Student: The target is an SgcJ/EcaC family oxidoreductase from an unclassified Bradyrhizobium.

Target sequence: MTIPKSDETVVPDLSAAAERLADSLVAAWNAADAAAWAAHFADDADFIHVLGGHGAGRTGIGAAHRRLFDTIYRGSRLSLGVEGIRHLEADLAIVRLYQTLDYRAPDGPTRLTGRPSLVAQRRGGAWQILFFQNTLESAAIAGHPFAPQALGGRA

Starting binder: MSEDEEDEELKKKIKRMAKRLRELIDEFFDYFDDDDLSEDMKELKEKATKFLKDILEGKGANEKALPILRILFYVLIVFIFFSPSN

Folding the sequences together gives this model.
């Protein structure tokens, strides 16, 4: 028995809006602009890092990303692509993204891949992020955060 | 490469990671006055500093340190999202 594949056909206007949001997020990250990054979020938004760190509200999200951009993610490069959109209401959608992040981890240059999801709400003609959570791909985790691995491949 | 040379190279890598984590800890905690740190943040700072100092002095600078260093790195990321008290 085959389950019909859900048609996530995106209303063209919403698809273009999601792509613009992703591009704007990338621009803010790659400029290390925490204020511009945070401006995409609703005042009471939630940001959940893959390790459970919680950025609460636009101000908290901005402060956390300022600290990231000044330290761990200094000089990092982000890319985002829209993988799918689920339209829940006229002004409310779930957007699934594909992410790469190049950064300098403690053991050297590293590329992480992930699948962030966000909930966006349109207010006053603009889409704001209410909730953002990232999930790293298993291969990235196996190579870095929680899996044993050999240092640097000395062979 | 002999087993001794591989151990020395592993030890050097672990010390490099420990040094970079020590620098990240210093940079992170420069954002806060001591009065703004929660007890959990103070404990992280103290325990991580001691662990990293031991590694840099050669104590426990072996393959068992790798997952601990990686976990410490991600714990620091989690604490980056903590809001200090007003």
């Amino acid at each position: 028995m085959t389950i019909p594949k859900s048609d996530e056909t995106v209303v063209p206007d919403l698809s273009a809006a999601a792509e613009r949001l992703a591009d704007s997020l990338v621009a803010a990250w790659n400029a290390a602009d925490a204020a511009a990054w945070a401006a995409h979020f609703a005042d009471d938004a939630d940001f959940i890092h893959v390790l459970g760190g919680h950025g609460a509200g636009r101000t908290g999200i901005g402060a956390a990303h300022r600290r990231l951009f000044d330290t761990i993610y200094r000089g990092s490069r982000l890319s985002l692509g829209v993988e799918g959109i689920r339209h829940l209401e006229a002004d409310l959608a779930i957007v699934r993204l594909y992410q790469t992040l190049d950064y300098r981890a403690p053991d050297g240059p590293t590329r992480l891949t992930g699948r962030p999801s966000l909930v966006a709400q349109r207010r006053g003609g603009a889409w704001q992020i209410l909730f953002f959570q990232n999930t790293l791909e298993s291969a990235a985790i196996a190579g870095h955060p929680f899996a044993p691995q050999a240092l640097g491949g000395r062979a | 490469m002999s087993e001794d040379e591989e151990d020395e190279e592993l030890k050097k890598k672990i010390k490099r990671m420990a040094k970079r984590l020590r620098e990240l800890i210093d940079e992170f905690f420069d954002y806060f006055d001591d009065d703004d740190l929660s007890e959990d943040m103070k404990e992280l700072k103290e325990k991580a500093t001691k662990f990293l100092k031991d590694i840099l002095e050669g104590k426990g600078a072996n393959e068992k340190a790798l997952p601990i260093l990686r976990i410490l790195f991600y714990v620091l990321i989690v604490f980056i999202f903590f809001s200090p008290s007003n």

Tutor: All structures and outcomes here are computed by a prediction model rather than measured, so real binding may differ.

Student: What does Phe28Tyr/Phe73Leu/Ile77Val/Phe81His do in the first round?

Tutor: Predicted binding is about the same, so the starting design remains the template, the best so far, on which replacements are made. In the binder's third helix, Phe81 lies against target Phe47, His49, Gly53, Ala64, His65 and Leu68. His81 covers less of this patch but adds a backbone hydrogen bond to target Arg67. Leu73 loses target Tyr103, while Val77 gains target Leu51 and Tyr28 settles against target Arg67. Gains and losses may cancel.

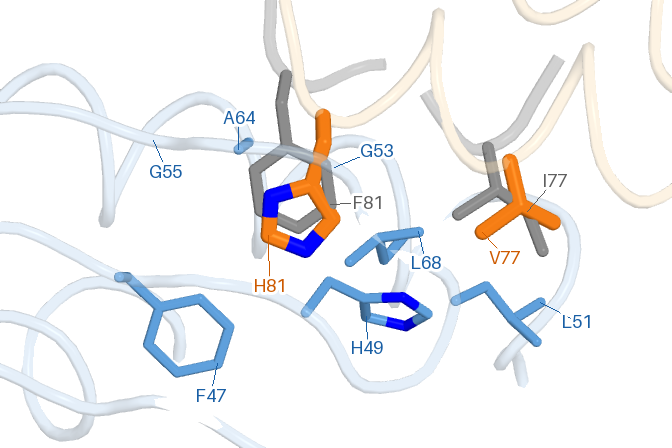
Phe81His and Ile77Val near target Phe47, His49, Leu51 and Leu68, with old side chains gray, new ones orange and target residues blue. In every panel, a dashed line is a polar contact in that particular model; a bond that most other predictions lack is treated as absent in the text.

Student: What about Tyr74Phe?

Tutor: The calculation is indifferent to it. Either ring, on the third helix, rests on target Leu51, suggesting that the hydroxyl contributes little.

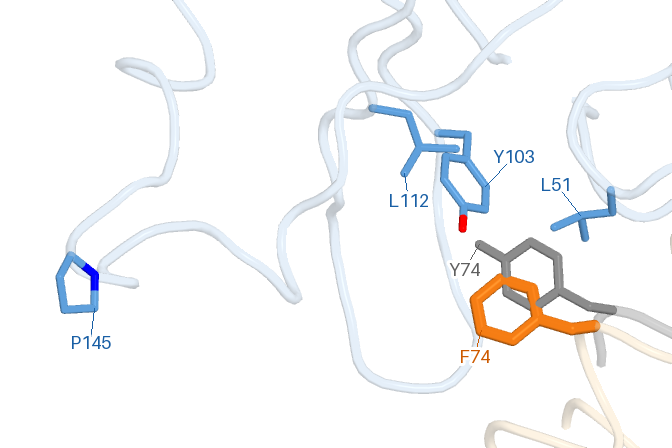
Tyr74Phe with target Leu51, Tyr103, Leu112 and Pro145.

Student: And Lys13Asn/Ile77Met?

Tutor: Predicted binding is essentially unchanged. Binder position 13 stays off the interface, while flexible Met77 keeps target Ile72 and also reaches Leu51. A salt bridge forms between binder Glu27 and target Arg74, but another, between binder Arg70 and target Asp107, disappears.

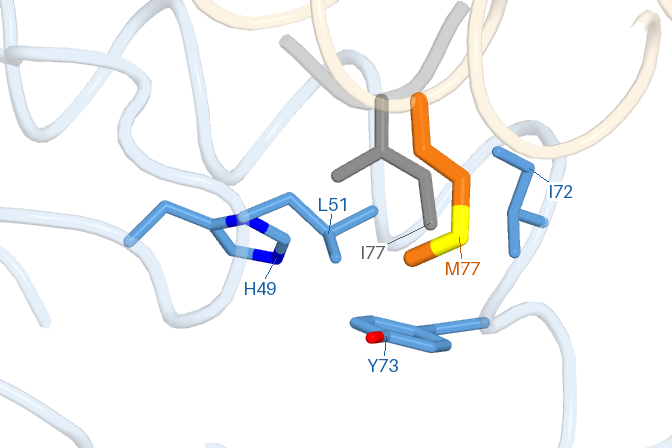
Ile77Met among target His49, Leu51, Ile72 and Tyr73.

Student: How does Glu9Lys/Leu21Phe/Ile71Met/Phe73Met fare?

Tutor: It is predicted to bind about as well as the template, which stays. Binder positions 9 and 71 make no lasting contact, and Phe21 meets target Pro106 just as leucine does. Met73 keeps target Ile72, Tyr103 and Pro106 and adds Ala105, so this greasy spot seems not to require a ring.

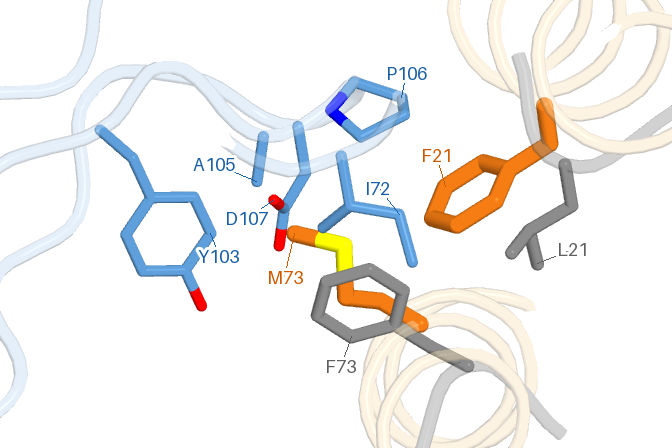
Phe73Met and Leu21Phe beside target Ile72, Tyr103, Ala105 and Pro106.

Student: What happens with Met17Gln/Arg20Phe/Leu44Ala/Ser85Asn?

Tutor: Predicted binding is stronger, and this becomes the template. In the first helix, Arg20 hydrogen bonds to the backbone of target Arg104 but also puts two positive charges close together. Phe20 trades that bond and repulsion for a nonpolar face against target Arg104, Ala105 and Pro106. In the tail, Asn85 makes new hydrogen bonds to target Gly60 and Arg67. Gln17 keeps methionine's contacts, and Ala44 has none. The binder also shifts, bridging its Glu27 to target Arg74, so no single replacement can take the credit.

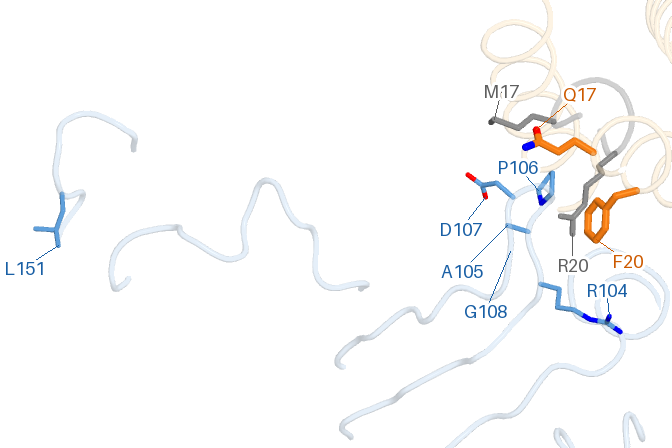
Arg20Phe and Met17Gln along target Arg104, Ala105, Pro106 and Asp107.

Student: What follows from Phe20Leu/Phe73Tyr?

Tutor: The pair is predicted to bind worse and is dropped. Leu20 no longer reaches target Arg104, and Tyr73 loses target Ile72. A smaller side chain at one site or a polar hydroxyl at the other could be responsible.

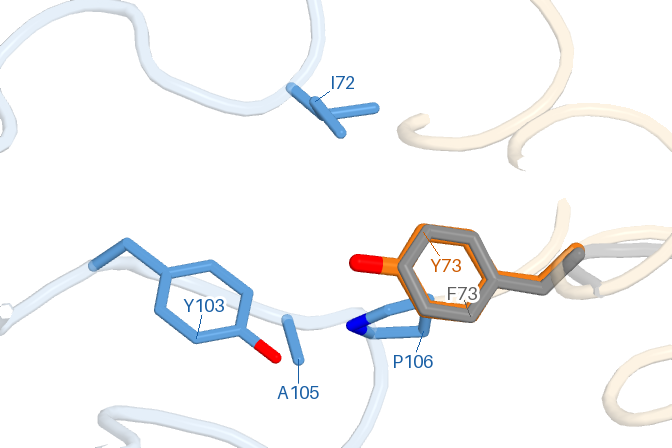
Phe73Tyr near target Ile72, Tyr103, Ala105 and Pro106, with the old binder laid onto the new pose.

Student: What does Ile80Ala do alone?

Tutor: It is predicted to stabilize the complex and is carried forward. Near the end of the third helix, Ile80 touches target Ile72; Ala80 touches Leu68 instead and keeps the backbone hydrogen bond to target Arg67. The binder repositions, bringing its Phe28 onto target Ile72, Phe32 onto Arg67 and Phe73 onto Tyr103. Less bulk here probably lets the surrounding residues seat better.

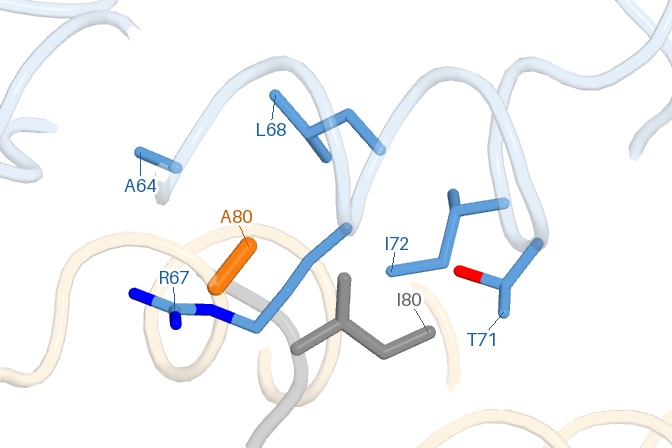
Ile80Ala beside target Ala64, Arg67, Leu68 and Ile72.

Student: And Phe28Leu/Pro67Lys?

Tutor: This is favored by the calculation and becomes the template. Binder position 28, in the first helix, switches from target Ile72 to Arg67, whose long aliphatic stem can accommodate a leucine. Binder Pro67 only grazes target His144, and Lys67 makes no lasting contact. Removing proline might steady the third helix, but the contacts do not clearly explain the gain.

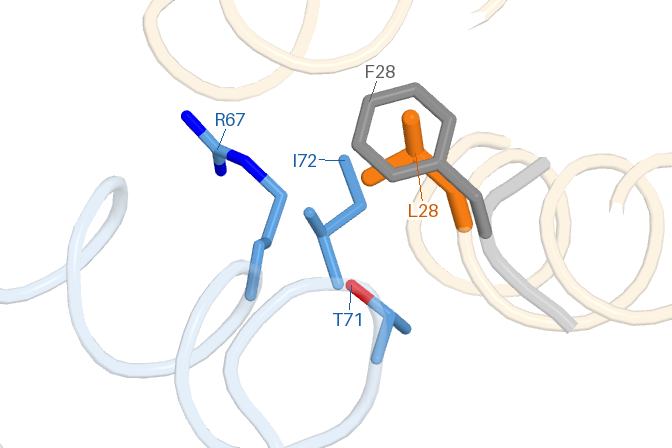
Phe28Leu near target Arg67, Thr71 and Ile72.

Student: How about Glu27Ser/Phe32Tyr/Phe73Tyr/Phe81Met?

Tutor: Predicted binding is weaker, so the template stays. Ser27 cannot form the salt bridge with target Arg74, Tyr32 only brushes target Arg67, and Tyr73 loses target Ile72 and Tyr103. Met81 touches just His49 and Leu51 on the target, giving up most of phenylalanine's broad patch. With the pose shifting too, any of these losses could matter.

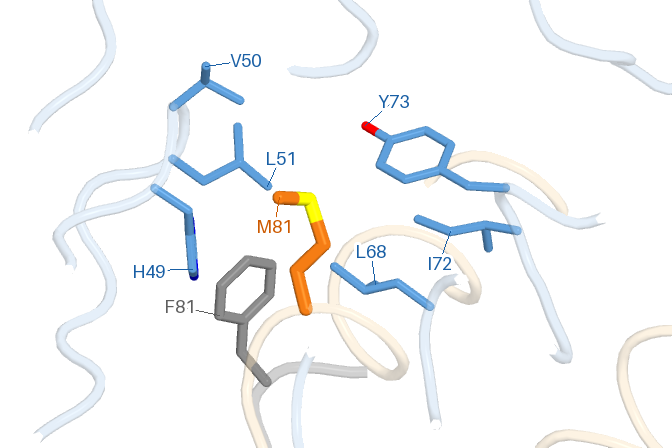
Phe81Met near target His49, Leu51 and Leu68, with the old binder laid onto the new pose.

Student: What comes of Leu21Ile/Glu27Phe/Leu76Lys/Ile77Leu?

Tutor: It is predicted to bind much worse, and the model cannot place the binder reliably, so the new contacts are unknown. Phe27 removes the charge that pairs with target Arg74, and Lys76 introduces one near hydrophobic target Ile72. Both are plausible costs, though the two subtler replacements cannot be cleared.

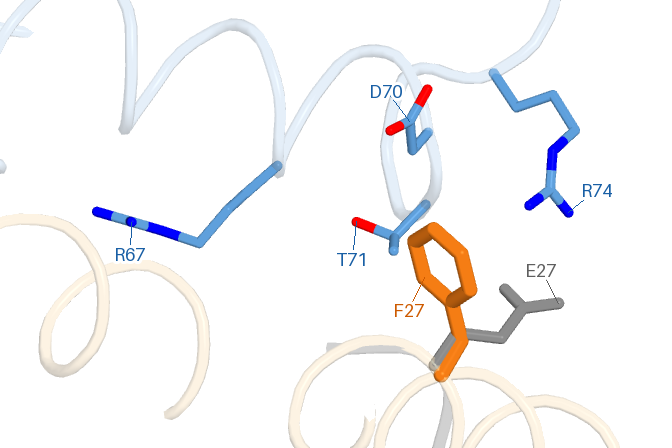
Glu27Phe near target Asp70, Thr71 and Arg74, with the variant laid onto the template's pose.

Student: What about Ile14Ala/Ser83Leu?

Tutor: The calculation strongly disfavors it. Neither original residue holds on to the target, and Leu83, in the tail, even adds a backbone hydrogen bond to target Arg67. Yet the binder moves, pulling its Leu28 and Phe32 off Arg67 and its Phe73 off target Ile72. Ile14 may support the binder's own fold, but that is conjecture.

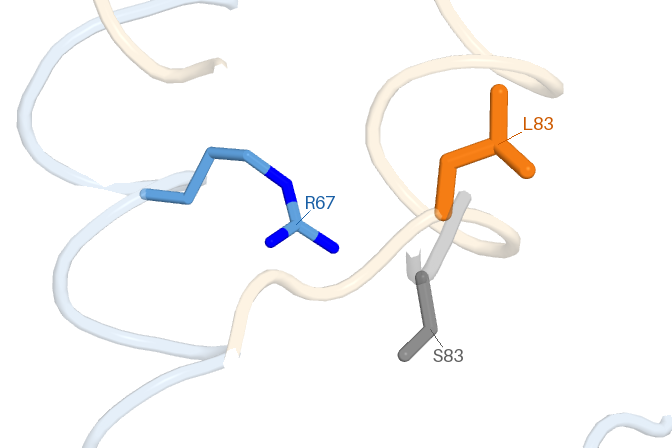
Ser83Leu and target Arg67, with the old binder laid onto the new pose.

Student: And Leu28His/Tyr31Trp/Phe32Trp/Ala80Ile?

Tutor: Predicted binding is far weaker, with no trustworthy pose. In the template, all four binder positions meet target Arg67, and Tyr31 also hydrogen bonds to target Asp70. Two tryptophans and a restored isoleucine may crowd this area, and Trp31 lacks the hydroxyl that makes that bond.

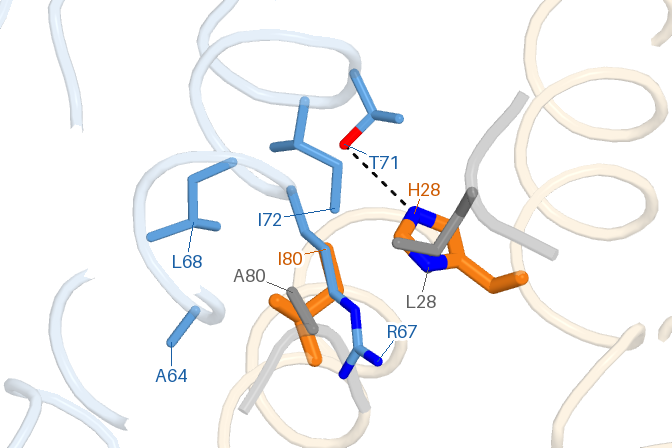
Ala80Ile and Leu28His around target Arg67, Leu68, Thr71 and Ile72.

Student: What does Leu69Asn do?

Tutor: It is predicted to destabilize the complex. Binder Leu69 has no persistent target contact, and Asn69 merely skims target Pro106. New polar links form with target Asp107 and Tyr103, while binder Ile77 leaves target Leu51. These contacts do not readily account for the result; asparagine may suit the third helix less well than leucine.

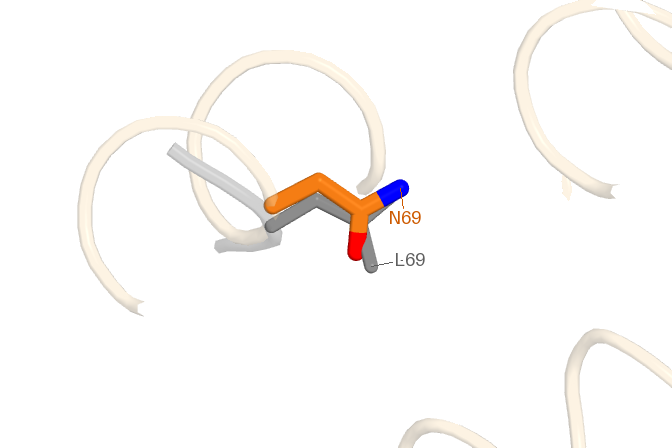
Leu69Asn, with no target residue close enough to be drawn.

Student: How does Phe20Leu/Phe82Leu turn out?

Tutor: It is predicted to bind worse. Leu20 keeps target Pro106 but loses Arg104 and Ala105. Binder position 82, just past the third helix, retains its backbone hydrogen bond to target Arg67, so the visible loss is at position 20.

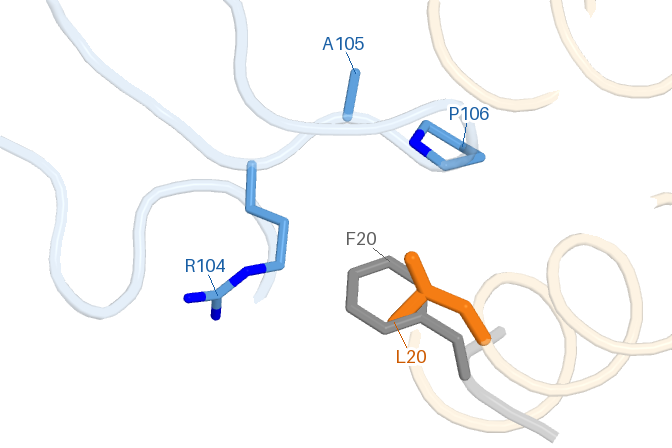
Phe20Leu against target Arg104, Ala105 and Pro106.

Student: What about Glu27His/Ala80Tyr?

Tutor: Predicted binding is much weaker. His27 gives up the salt bridge to target Arg74. Tyr80 hydrogen bonds to the backbone of target Ala64 and Leu68, but the binder shifts, its Leu28 and Phe32 leaving target Arg67 and its Phe73 leaving Ile72. The large ring may prop the surfaces apart, consistent with alanine's advantage over isoleucine.

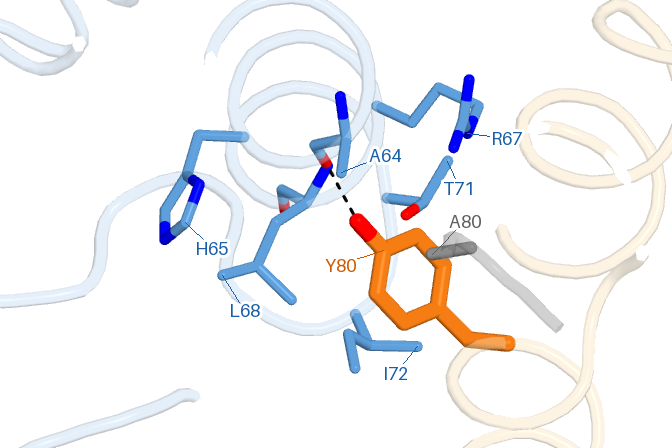
Ala80Tyr among target Ala64, Arg67, Leu68 and Ile72.

Student: And Leu21His/Leu28Val/Tyr31Phe/Phe82Tyr?

Tutor: This is strongly disfavored by the calculation. Phe31 stays against target Asp70 but cannot hydrogen bond to it, and Val28 moves from target Arg67 to Thr71 and Ile72. His21 puts a more polar group against target Pro106, while Tyr82 keeps the backbone bond. Their shares of the loss cannot be separated.

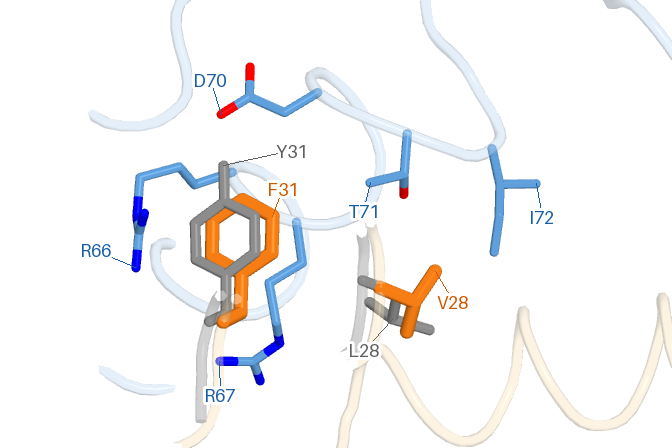
Tyr31Phe and Leu28Val near target Arg67, Asp70, Thr71 and Ile72.

Student: What happens with Phe20Leu/Phe82Met?

Tutor: It is predicted to weaken binding. Met82 preserves the backbone bond to target Arg67, while Leu20 hardly reaches target Ala105 and Pro106. Every variant with Leu20 fares worse, which suggests the ring matters, although leucine never appears alone.

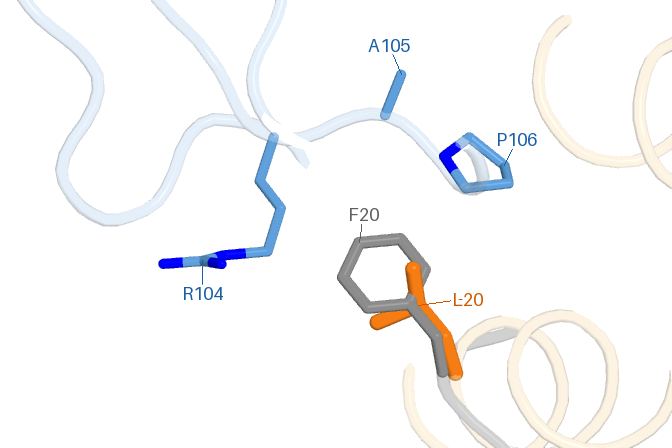
Phe20Leu beside target Arg104, Ala105 and Pro106.

Student: And Leu24His/Phe82Gln?

Tutor: The pair is predicted to bind far worse, and no dependable pose emerges. Leu24, in the first helix, normally rests on target Thr71 and Ile72, where a polar histidine may fit poorly. Gln82 also removes a hydrophobic ring, so the cause remains open.

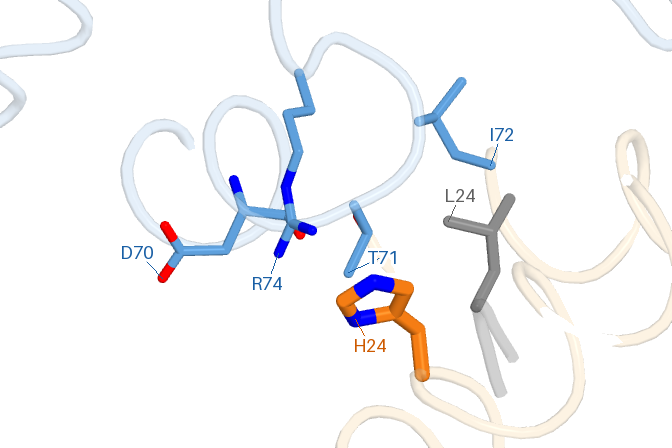
Leu24His near target Asp70, Thr71, Ile72 and Arg74.

Student: Which design is best overall?

Tutor: The template from round eight, carrying Met17Gln/Arg20Phe/Phe28Leu/Leu44Ala/Pro67Lys/Ile80Ala/Ser85Asn. It is predicted to bind far better than the start, with a confidently modelled interface, although the contacts of binder Asn85 do not persist.

Final binder: MSEDEEDEELKKKIKRQAKFLRELIDELFDYFDDDDLSEDMKEAKEKATKFLKDILEGKGANEKALKILRILFYVLIVFAFFSPNN

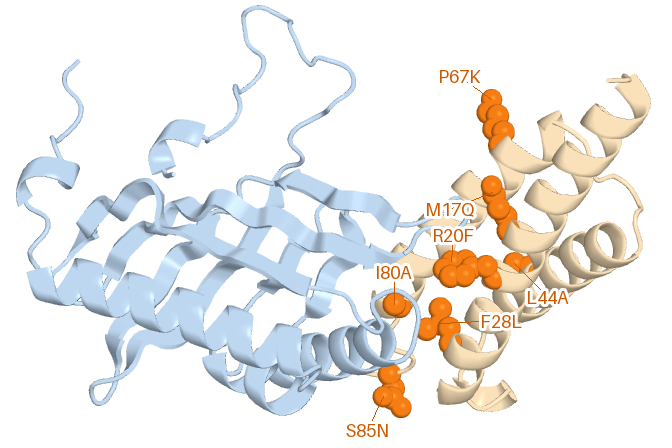
The whole final complex, with the target pale blue, the binder pale orange and side chains that differ from the start as orange spheres.

Student: So what does this target want from a binder?

Tutor: The predictions favor broad nonpolar contact edged by a few polar links. Binder Phe20, Leu21 and Phe73 cover the target loop around Pro106, while Leu24 and Ile77 meet target Ile72. Binder Phe81 spreads from target Phe47 and His49 to Leu68, and Leu28, Tyr31 and Phe32 surround target Arg67. The preferred polar links join binder Glu27 to target Arg74, binder Arg70 to target Asp107, and the hydroxyl of binder Tyr31 to target Asp70. Binder position 80 does best small, with its backbone and that of Phe82 bonding to target Arg67.

There seems to be latitude among nonpolar side chains at binder positions 73, 74 and 77. The calculations argue against bulk at 80 and asparagine at 69. Less certainly, since these changes come in groups, they discourage leucine at 20, histidine at 21 or 24, tyrosine at 73, and replacing Glu27, Tyr31 or Phe82.